# Substitutions in a nanobody designed against YaaA

The target was YaaA, an S4 domain protein from Bacillota, and the sequence used may represent a single domain. The site consisted mostly of loops, where basic and acidic side chains lay alongside exposed aromatic ones.

Target sequence: MAKHEIKGTQAVLFTCFCGIIYLIGHRQERTLTMIKIDTEFITLGQLLKMTDWISSGGEAKLAVKELKITVNGEKEDRRGRKLYPGDQISIEDKRYTIER

Starting nanobody (VHH): QVQLVESGGGLVQAGDSLRLSCAASGLTLSRYEMGWFRQAPGREREFVASIRLPSGRTYGTDSVKGRFAISRDNAKNTMYLQMNSLKPEDTAVYYCAADLSRDDDGPYKYWGQGTQVTVSS

In silico complex, binder last:
């Protein structure tokens, strides 16, 4: 569930091994990015802005409908989706996990 | 018109258990979250636990991990918070909240009136 991309290790695919994921991904670098938050959760719209998929919060409403997004393997198209520590998010071919 | 009504609060001793209920009406969406928050006197309201529906995935803040369990009875539209091993620091007004994750809404727009939990040592 929260670890289906990382078996037994939270940061094994961090920046040091970005090339490993690229070989598996075939077309683009497939890295796991750890998103540190200081709150209990953030929203998907906030994640999109933090990761530069959008430039402003106003873009989030359309972006969540246009981008291929899953949270813990479920398709997500609502910018208000809350993301908690341990959640796994995929936006297009890029993967993120939430850490507190 | 979403309505949330908490019940089950009261005065208990440290180490006791208590079960809070949140009766919900007006919730017709297939995907949403419900949560429990609490506010002690002089402190800001803080997140306690939440459950996402229909999956049933739960989250709980660190201070209650292992002691509190959130659950939902879909047939009765009722969310529960089972509170075990209560401590005096758990004393607060407990609020039920719902988050429908609509594009124009902020998180947790709908709130109940709260139920008082007091844990004496």
């Amino acid at each position: 569930m929260a670890k289906h991309e990382i078996k037994g290790t939270q940061a094994v695919l961090f920046t040091c091994f970005c090339g490993i994921i690229y070989l598996i991904g075939h077309r683009q670098e497939r890295t796991l990015t750890m998103i540190k938050i200081d709150t209990e959760f953030i929203t998907l719209g906030q994640l999109l802005k933090m990761t530069d998929w959008i430039s402003s919060g106003g873009e989030a409403k359309l972006a969540v409908k246009e981008l291929k997004i899953t949270v813990n393997g479920e398709k997500e198209d609502r910018r208000g989706r809350k993301l908690y520590p341990g959640d796994q998010i995929s936006i297009e071919d890029k993967r993120y996990t939430i850490e507190r | 018109q979403v309505q949330l009504v908490e019940s089950g609060g009261g005065l208990v001793q440290a180490g006791d258990s208590l079960r809070l209920s949140c009766a919900a009406s007006g919730l017709t969406l297939s995907r949403y979250e419900m949560g429990w928050f609490r506010q002690a006197p002089g402190r800001e309201r803080e997140f306690v636990a939440s459950i996402r529906l229909p999956s049933g995935r739960t989250y709980g803040t660190d201070s209650v991990k292992g002691r509190f369990a959130i659950s939902r009875d879909n047939a009765k539209n009722t969310m529960y918070l089972q509170m075990n091993s209560l401590k005096p620091e758990d004393t607060a007004v407990y609020y039920c909240a719902a988050d429908l994750s609509r594009d124009d809404d902020g998180p947790y727009k709908y709130w109940g009136q709260g139920t008082q939990v007091t844990v004496s040592s």

All structures and outcomes were computed, from predicted complexes assessed at the interface, and none was measured. Numbering runs sequentially along each chain and follows no antibody scheme.

At the start, the nanobody's CDR3 loop faced target Phe41, Lys61, Lys65, Arg78, Arg79 and Lys82. Residues from CDR1, CDR2 and the framework surrounded target Tyr84, with further contacts reaching Glu40, Glu76 and Asp87. Each trial modified the running best, initially the starting design, and was compared with it. All substitutions were in the nanobody.

## Trial 1: L100K, D103S, D104E

In CDR3, the Leu100 backbone hydrogen-bonded to target Arg78. Asp103 formed a salt bridge with target Lys65, and Asp104 with Lys61 and Arg79. The three substitutions were predicted to weaken binding, and no reliable pose emerged. Adding a positive charge and removing a negative one probably suited this basic patch poorly.

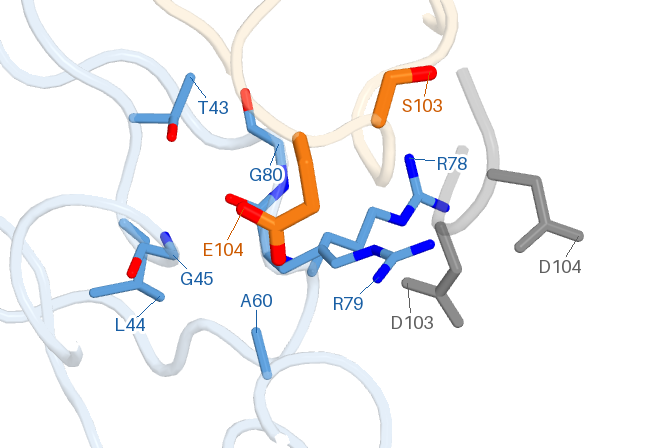
D103S and D104E overlaid on the earlier pose near target Arg78, Arg79 and Gly80, with old side chains gray, new ones orange and target residues blue. Each close-up shows one of several predicted models, with close polar atoms joined by dashes; the text goes by what most predictions agree on, which may be fewer bonds.

## Trial 2: S50Y, R57Y, Y59I

In CDR2, Ser50 hydrogen-bonded to target Tyr84, Tyr59 lay against the same ring, and Arg57 paired with target Asp87. The variant was expected to be a weaker binder. Its placement was uncertain, but crowding around Tyr84 or loss of the salt bridge could have contributed.

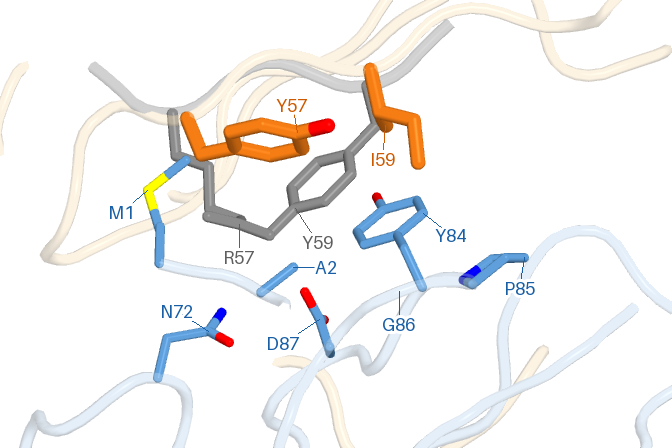
R57Y and Y59I overlaid on the earlier pose near target Tyr84, Pro85 and Asp87.

## Trial 3: D103Y

Besides pairing with target Lys65, CDR3 Asp103 rested against Lys61 and hydrogen-bonded through its backbone to Arg79. Tyrosine was predicted to be deleterious, leaving no dependable pose. A bulky, neutral ring presumably could not replace a carboxylate among these positive charges.

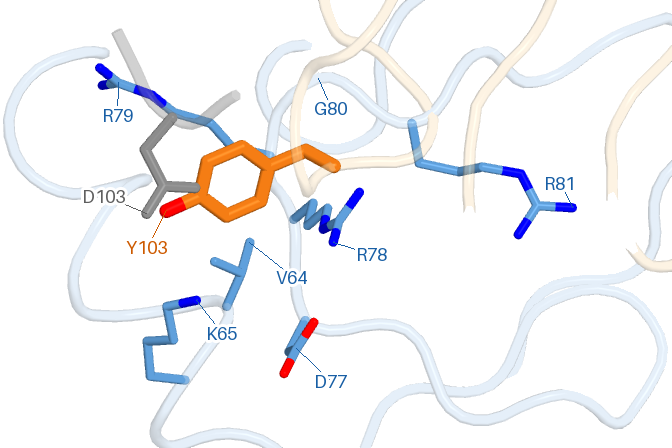
D103Y overlaid on the earlier pose near target Lys65, Arg78 and Arg79.

## Trial 4: R31N, R52K

Arg31 in CDR1 hydrogen-bonded to the backbone of target Lys75. Arg52 in CDR2 paired with target Glu76 and lay against Arg81, despite their like charges. Together the substitutions were predicted to weaken binding. The complex was poorly defined, and the shorter side chains may have failed to reach these partners.

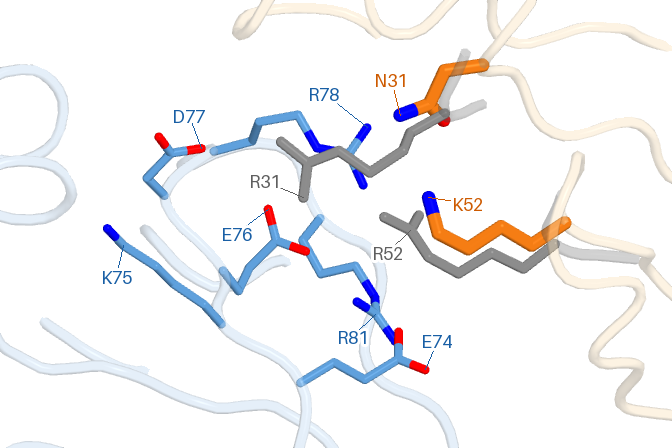
R31N and R52K near target Lys75, Glu76 and Arg81.

## Trial 5: S101D, Y108R

Within CDR3, Ser101 only grazed target Arg78 and its neighbours, while Tyr108 sat against target Phe41 and Lys82. A weaker binder was expected, with no trustworthy pose. Arginine beside Lys82 may have been repelled, although its effect was not separated from that of S101D.

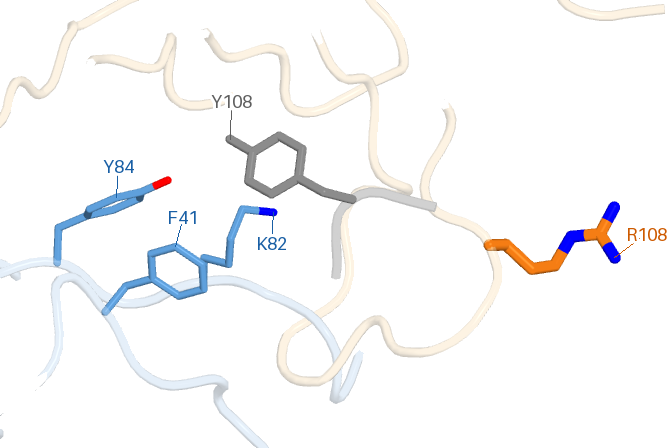
Y108R overlaid on the earlier pose near target Phe41, Lys82 and Tyr84.

## Trial 6: D103Q

Glutamine replaced the CDR3 aspartate that paired with target Lys65. The substitution was predicted to be deleterious, and the nanobody could not be placed reliably. Since a polar amide also fared poorly, aspartate's charge or short length probably mattered.

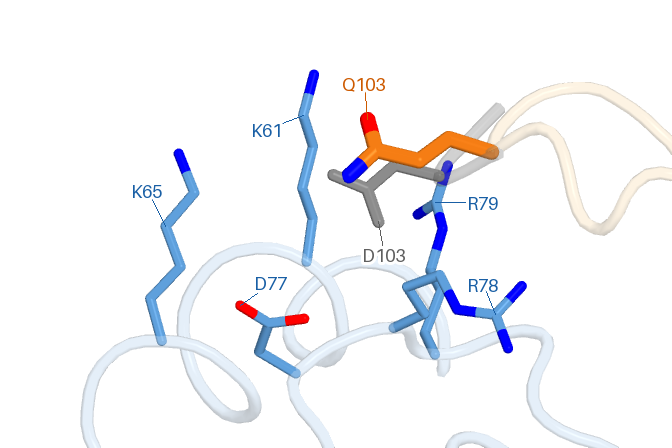
D103Q near target Lys61, Lys65 and Arg79.

## Trial 7: R57D, L100E, D104A

CDR2 Arg57 paired with target Asp87, CDR3 Asp104 paired with target Lys61 and Arg79, and the Leu100 backbone bonded to target Arg78. The combination was predicted to weaken binding and gave no settled pose. Removing these salt bridges and placing an acid opposite Asp87 were plausible causes.

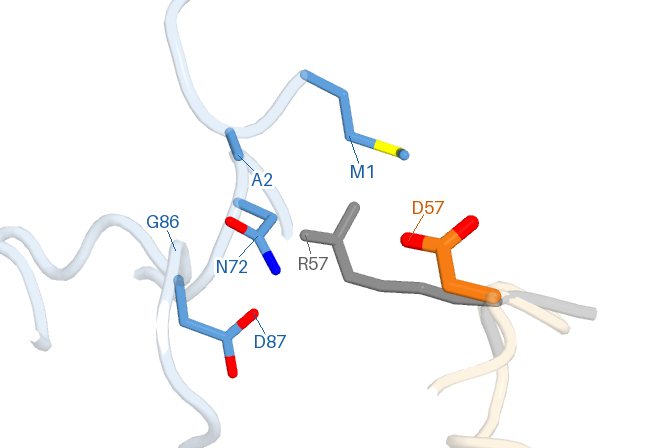
R57D overlaid on the earlier pose near target Gly86 and Asp87.

## Trial 8: E33D, P107V

CDR1 Glu33 linked two target residues, forming a salt bridge with Lys82 and a hydrogen bond with Tyr84. CDR3 Pro107 rested on target Phe41. This variant was expected to be a weaker binder, and its pose was unreliable. Aspartate may have been too short to serve both partners, though neither substitution was tested alone.

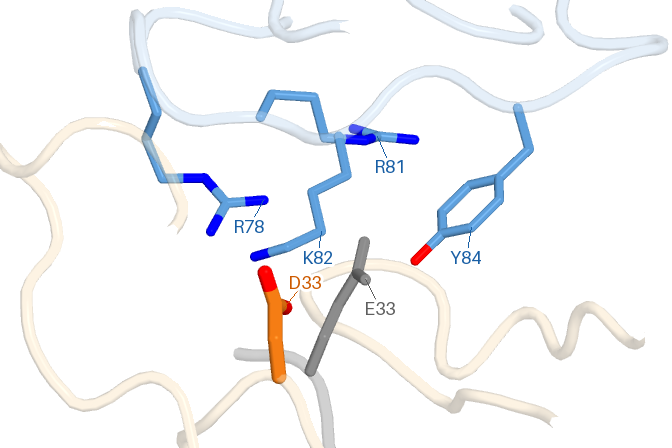
E33D near target Lys82 and Tyr84.

## Trial 9: Y108I

The ring of CDR3 Tyr108 contacted target Phe41 and Lys82. Isoleucine was predicted to weaken binding, with no well-defined complex. A branched aliphatic side chain probably could not supply the flat face that a ring offers to lysine.

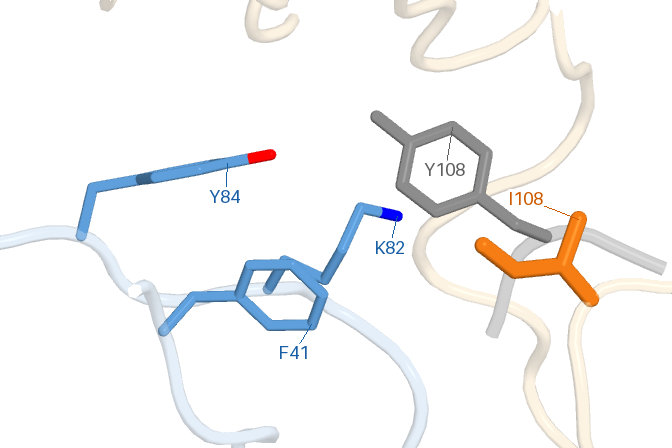
Y108I overlaid on the earlier pose near target Phe41, Lys82 and Tyr84.

## Trial 10: Y108F

This substitution removed only the hydroxyl from the ring beside target Phe41 and Lys82. It was predicted to strengthen binding greatly, and the variant became the running best. Phe108 stayed against Lys82 but no longer against Phe41, and nanobody Pro107 gained contact with Lys82. The less polar ring may have let CDR3 settle around the lysine, although the contacts did not fully explain so large a gain.

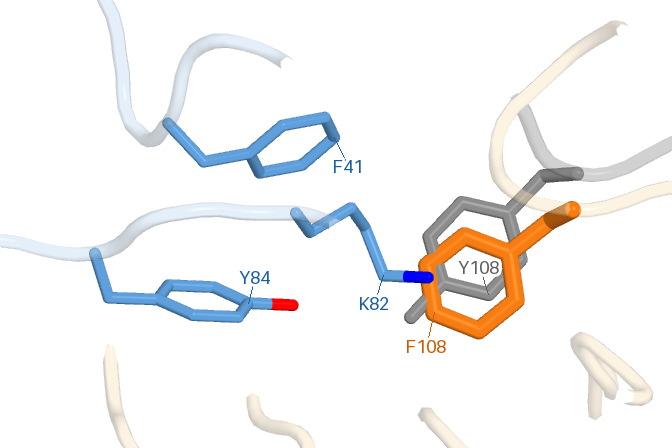
Y108F near target Phe41, Lys82 and Tyr84.

## Trial 11: S101Q

In the new running best, CDR3 Ser101 lay against target Arg78 and hydrogen-bonded to it through the backbone. Glutamine was predicted to be strongly deleterious. No credible pose remained, suggesting that this close approach left little room for a longer side chain.

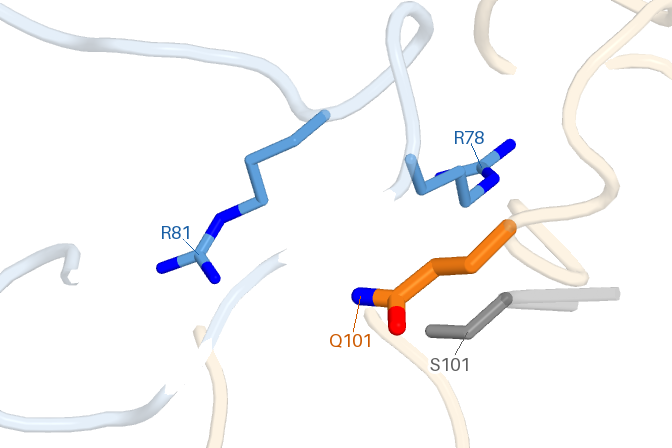
S101Q overlaid on the earlier pose near target Arg78 and Arg81.

## Trial 12: L29S, R52Y

CDR1 Leu29 had no consistent target contact, while CDR2 Arg52 now paired with target Glu74 and still lay against Arg81. The pair was predicted to be neutral and was not kept. Ser29 made no steady contact either, whereas Tyr52 rested on Arg81 and hydrogen-bonded to target Arg78. Nanobody Arg31 shifted from target Glu74 to Glu76 and Asp77, and nanobody Glu33 and Pro107 lost their salt bridge and packing, respectively, with target Lys82. These losses may have offset the relief of repulsion at Arg81.

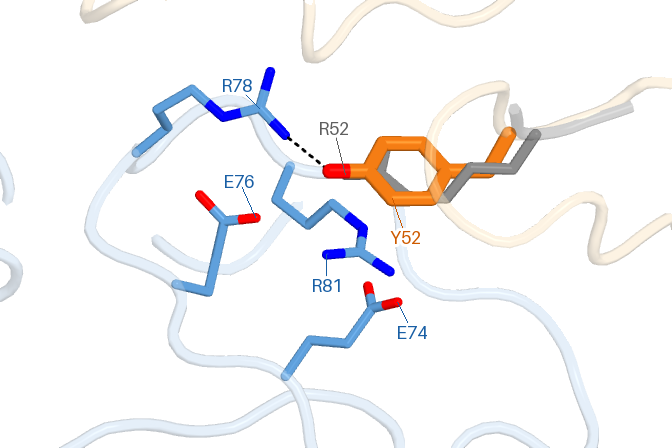
R52Y near target Glu74, Glu76, Arg78 and Arg81.

## Trial 13: R31Y, R57Y, G106N

CDR1 Arg31 paired with target Glu74, and CDR2 Arg57 held target Asp87 and the Gly86 backbone. CDR3 Gly106 had no consistent partner. The variant was expected to be a much weaker binder and lacked a reliable pose. Lost salt bridges or reduced loop flexibility could have been responsible.

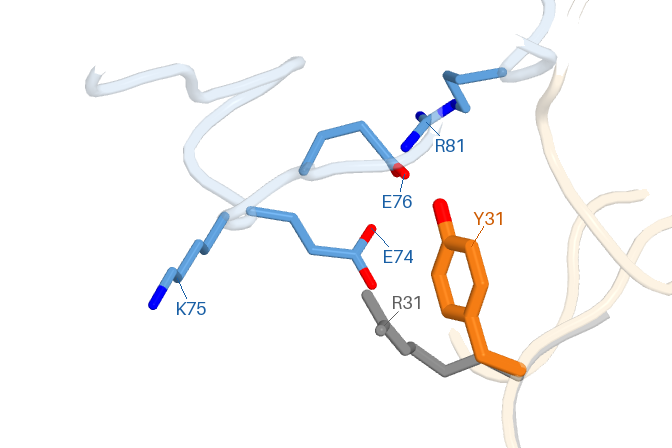
R31Y overlaid on the earlier pose near target Glu74, Lys75 and Glu76.

## Trial 14: R52Y, P107V, F108Y

CDR2 Arg52 contacted target Glu74 and Arg81. In CDR3, Pro107 touched target Phe41 and Lys82, and Phe108 lay on Lys82. The set was predicted to strengthen binding, and all three substitutions were carried forward.

Tyr52 lay against Arg81 and hydrogen-bonded to target Glu76, Val107 only brushed Lys82, and Tyr108 stayed against it. Nanobody Tyr32 gained contact with target Arg78 and the Gly106 backbone bonded to Lys82, while nanobody Arg31 lost Glu74. A ring plausibly suited Arg81 better than another positive charge, but R52Y had appeared in a neutral pair in trial 12, so no single substitution could be credited.

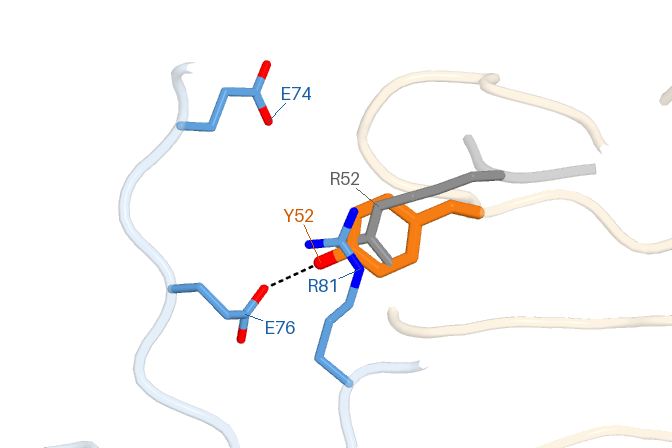
R52Y near target Glu74, Glu76 and Arg81.

## Trial 15: R102D, Y108F

In CDR3, Arg102 had no consistent target contact, and Tyr108 rested on target Lys82. This variant was expected to be a stronger binder and became the running best.

Phe108 kept the Lys82 contact, and Asp102 found no steady partner. Nanobody Tyr52 and Ser101 gained hydrogen bonds to target Arg78, and Asp104 gained one to the Arg79 backbone. Tyr52 lost its bond to target Glu76, and nanobody Tyr32 and Asp99 lost contacts with Arg78. Y108F had helped alone in trial 10 and may have done so again. A more acidic CDR3 might also have suited the basic surface.

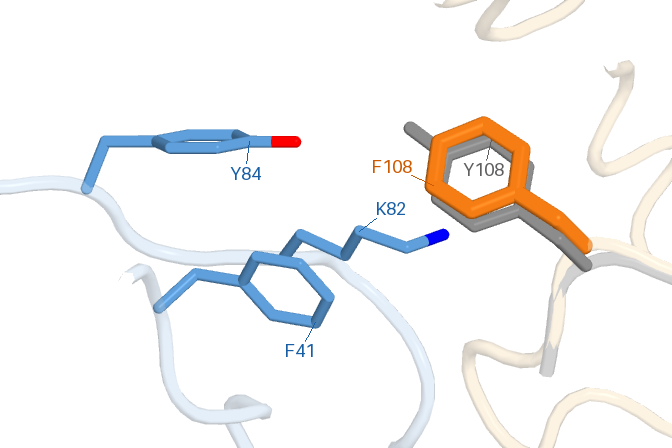
Y108F near target Phe41, Lys82 and Tyr84.

## Trial 16: S50T, R57P, G106D

In CDR2, Ser50 bonded to target Tyr84, and Arg57 held target Asp87 and the Pro85 backbone. The backbone of CDR3 Gly106 bonded to target Lys82. The substitutions were predicted to weaken binding severely, leaving the pose undetermined. Proline could not pair with Asp87, and both it and the loss of glycine may have distorted the loops.

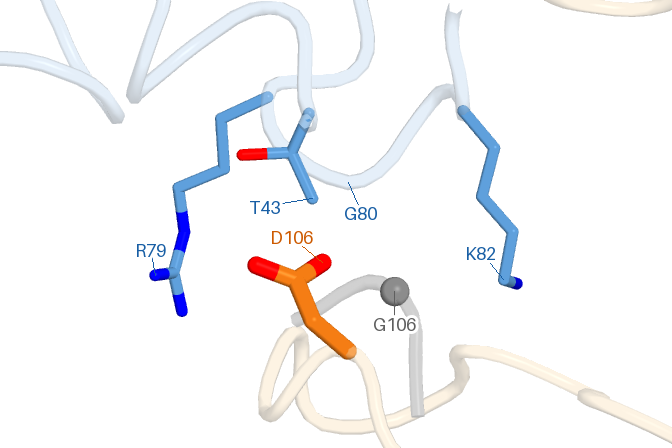
G106D overlaid on the earlier pose near target Arg79, Gly80 and Lys82.

## Trial 17: Y52L, G106F, F108L

CDR2 Tyr52 contacted target Arg78 and Arg81, while CDR3 Gly106 and Phe108 both engaged target Lys82. A much weaker binder was expected, and no dependable complex was obtained. Possible causes were the removal of rings from beside positive side chains and the added bulk at position 106.

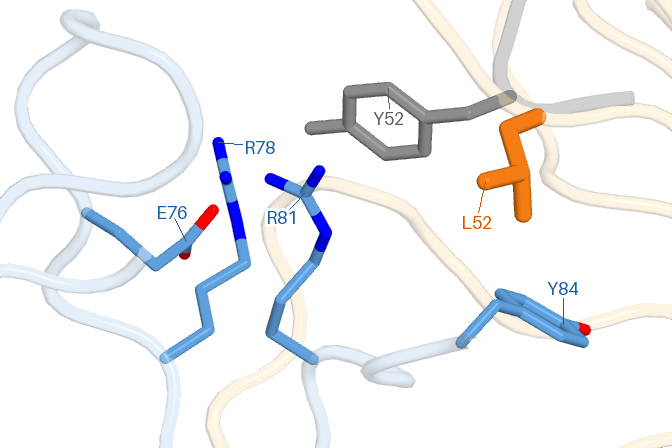
Y52L near target Glu76, Arg78, Arg81 and Tyr84.

## Trial 18: L53I

CDR2 Leu53 made no consistent contact with the target. Isoleucine was predicted to leave binding essentially unchanged and was not retained. It also stayed clear of the target, which probably explained the tolerance. Nanobody Arg31 gained salt bridges with target Glu76 and Asp77 but approached the like-charged Arg78.

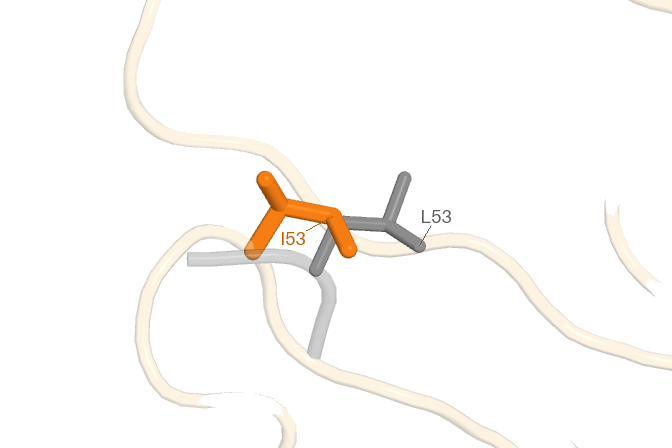
L53I, with no target residue close enough to be drawn.

## Trial 19: Y52F, D103R, F108S

CDR2 Tyr52 bonded to target Arg78 and lay against Arg81. In CDR3, the Asp103 backbone bonded to target Arg79, and Phe108 covered Lys82. The combination was predicted to be highly deleterious, with no reliable pose. Losing the Tyr52 hydroxyl, losing the Phe108 ring and adding a positive charge near Arg79 could each have contributed.

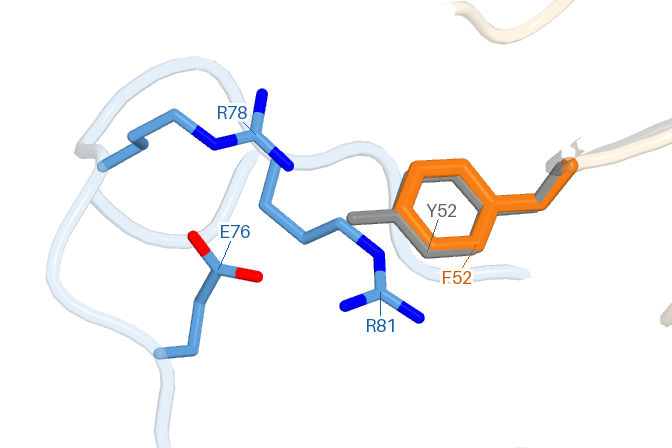
Y52F overlaid on the earlier pose near target Glu76, Arg78 and Arg81.

## The final design and the target's preferences

The best design came from trial 15 and differed from the start by R52Y, R102D, P107V and Y108F. Its interface was modelled with confidence, and it was expected to be a much stronger binder than the starting nanobody.

Final sequence: QVQLVESGGGLVQAGDSLRLSCAASGLTLSRYEMGWFRQAPGREREFVASIYLPSGRTYGTDSVKGRFAISRDNAKNTMYLQMNSLKPEDTAVYYCAADLSDDDDGVFKYWGQGTQVTVSS

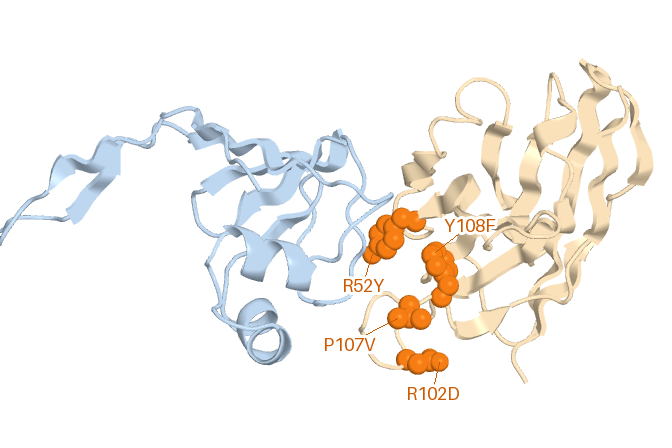
The final complex, with the target pale blue, the nanobody pale orange and the side chains that differ from the start as orange spheres.

Target Lys82 and Tyr84 anchored the modelled interface. Around Lys82, the predictions favored an aromatic ring at nanobody position 108, preferably phenylalanine, in a setting formed by acidic Glu33 and Asp99 and the Gly106 backbone. Tyr84 was held by nanobody Glu33, a small Ser50 and the aromatic Phe47 and Tyr59. Framework Phe47 and Thr61 also engaged target Glu40, but they and Asp99 were never varied.

Along target Arg78 to Arg81, the predictions favored a small serine at nanobody position 101 and aspartate at 103, with Asp104 bonding to the target backbone. Tyr52 fitted against Arg81, though its benefit was never isolated. Arg57 paired with target Asp87, and every variant lacking it fared worse, always with other substitutions present.

The predictions argued against a non-aromatic residue at 108, a longer side chain at 101 and loss of the acid at 103. Less directly, they disfavored replacing Gly106 or adding positive charge to CDR3 opposite this basic surface.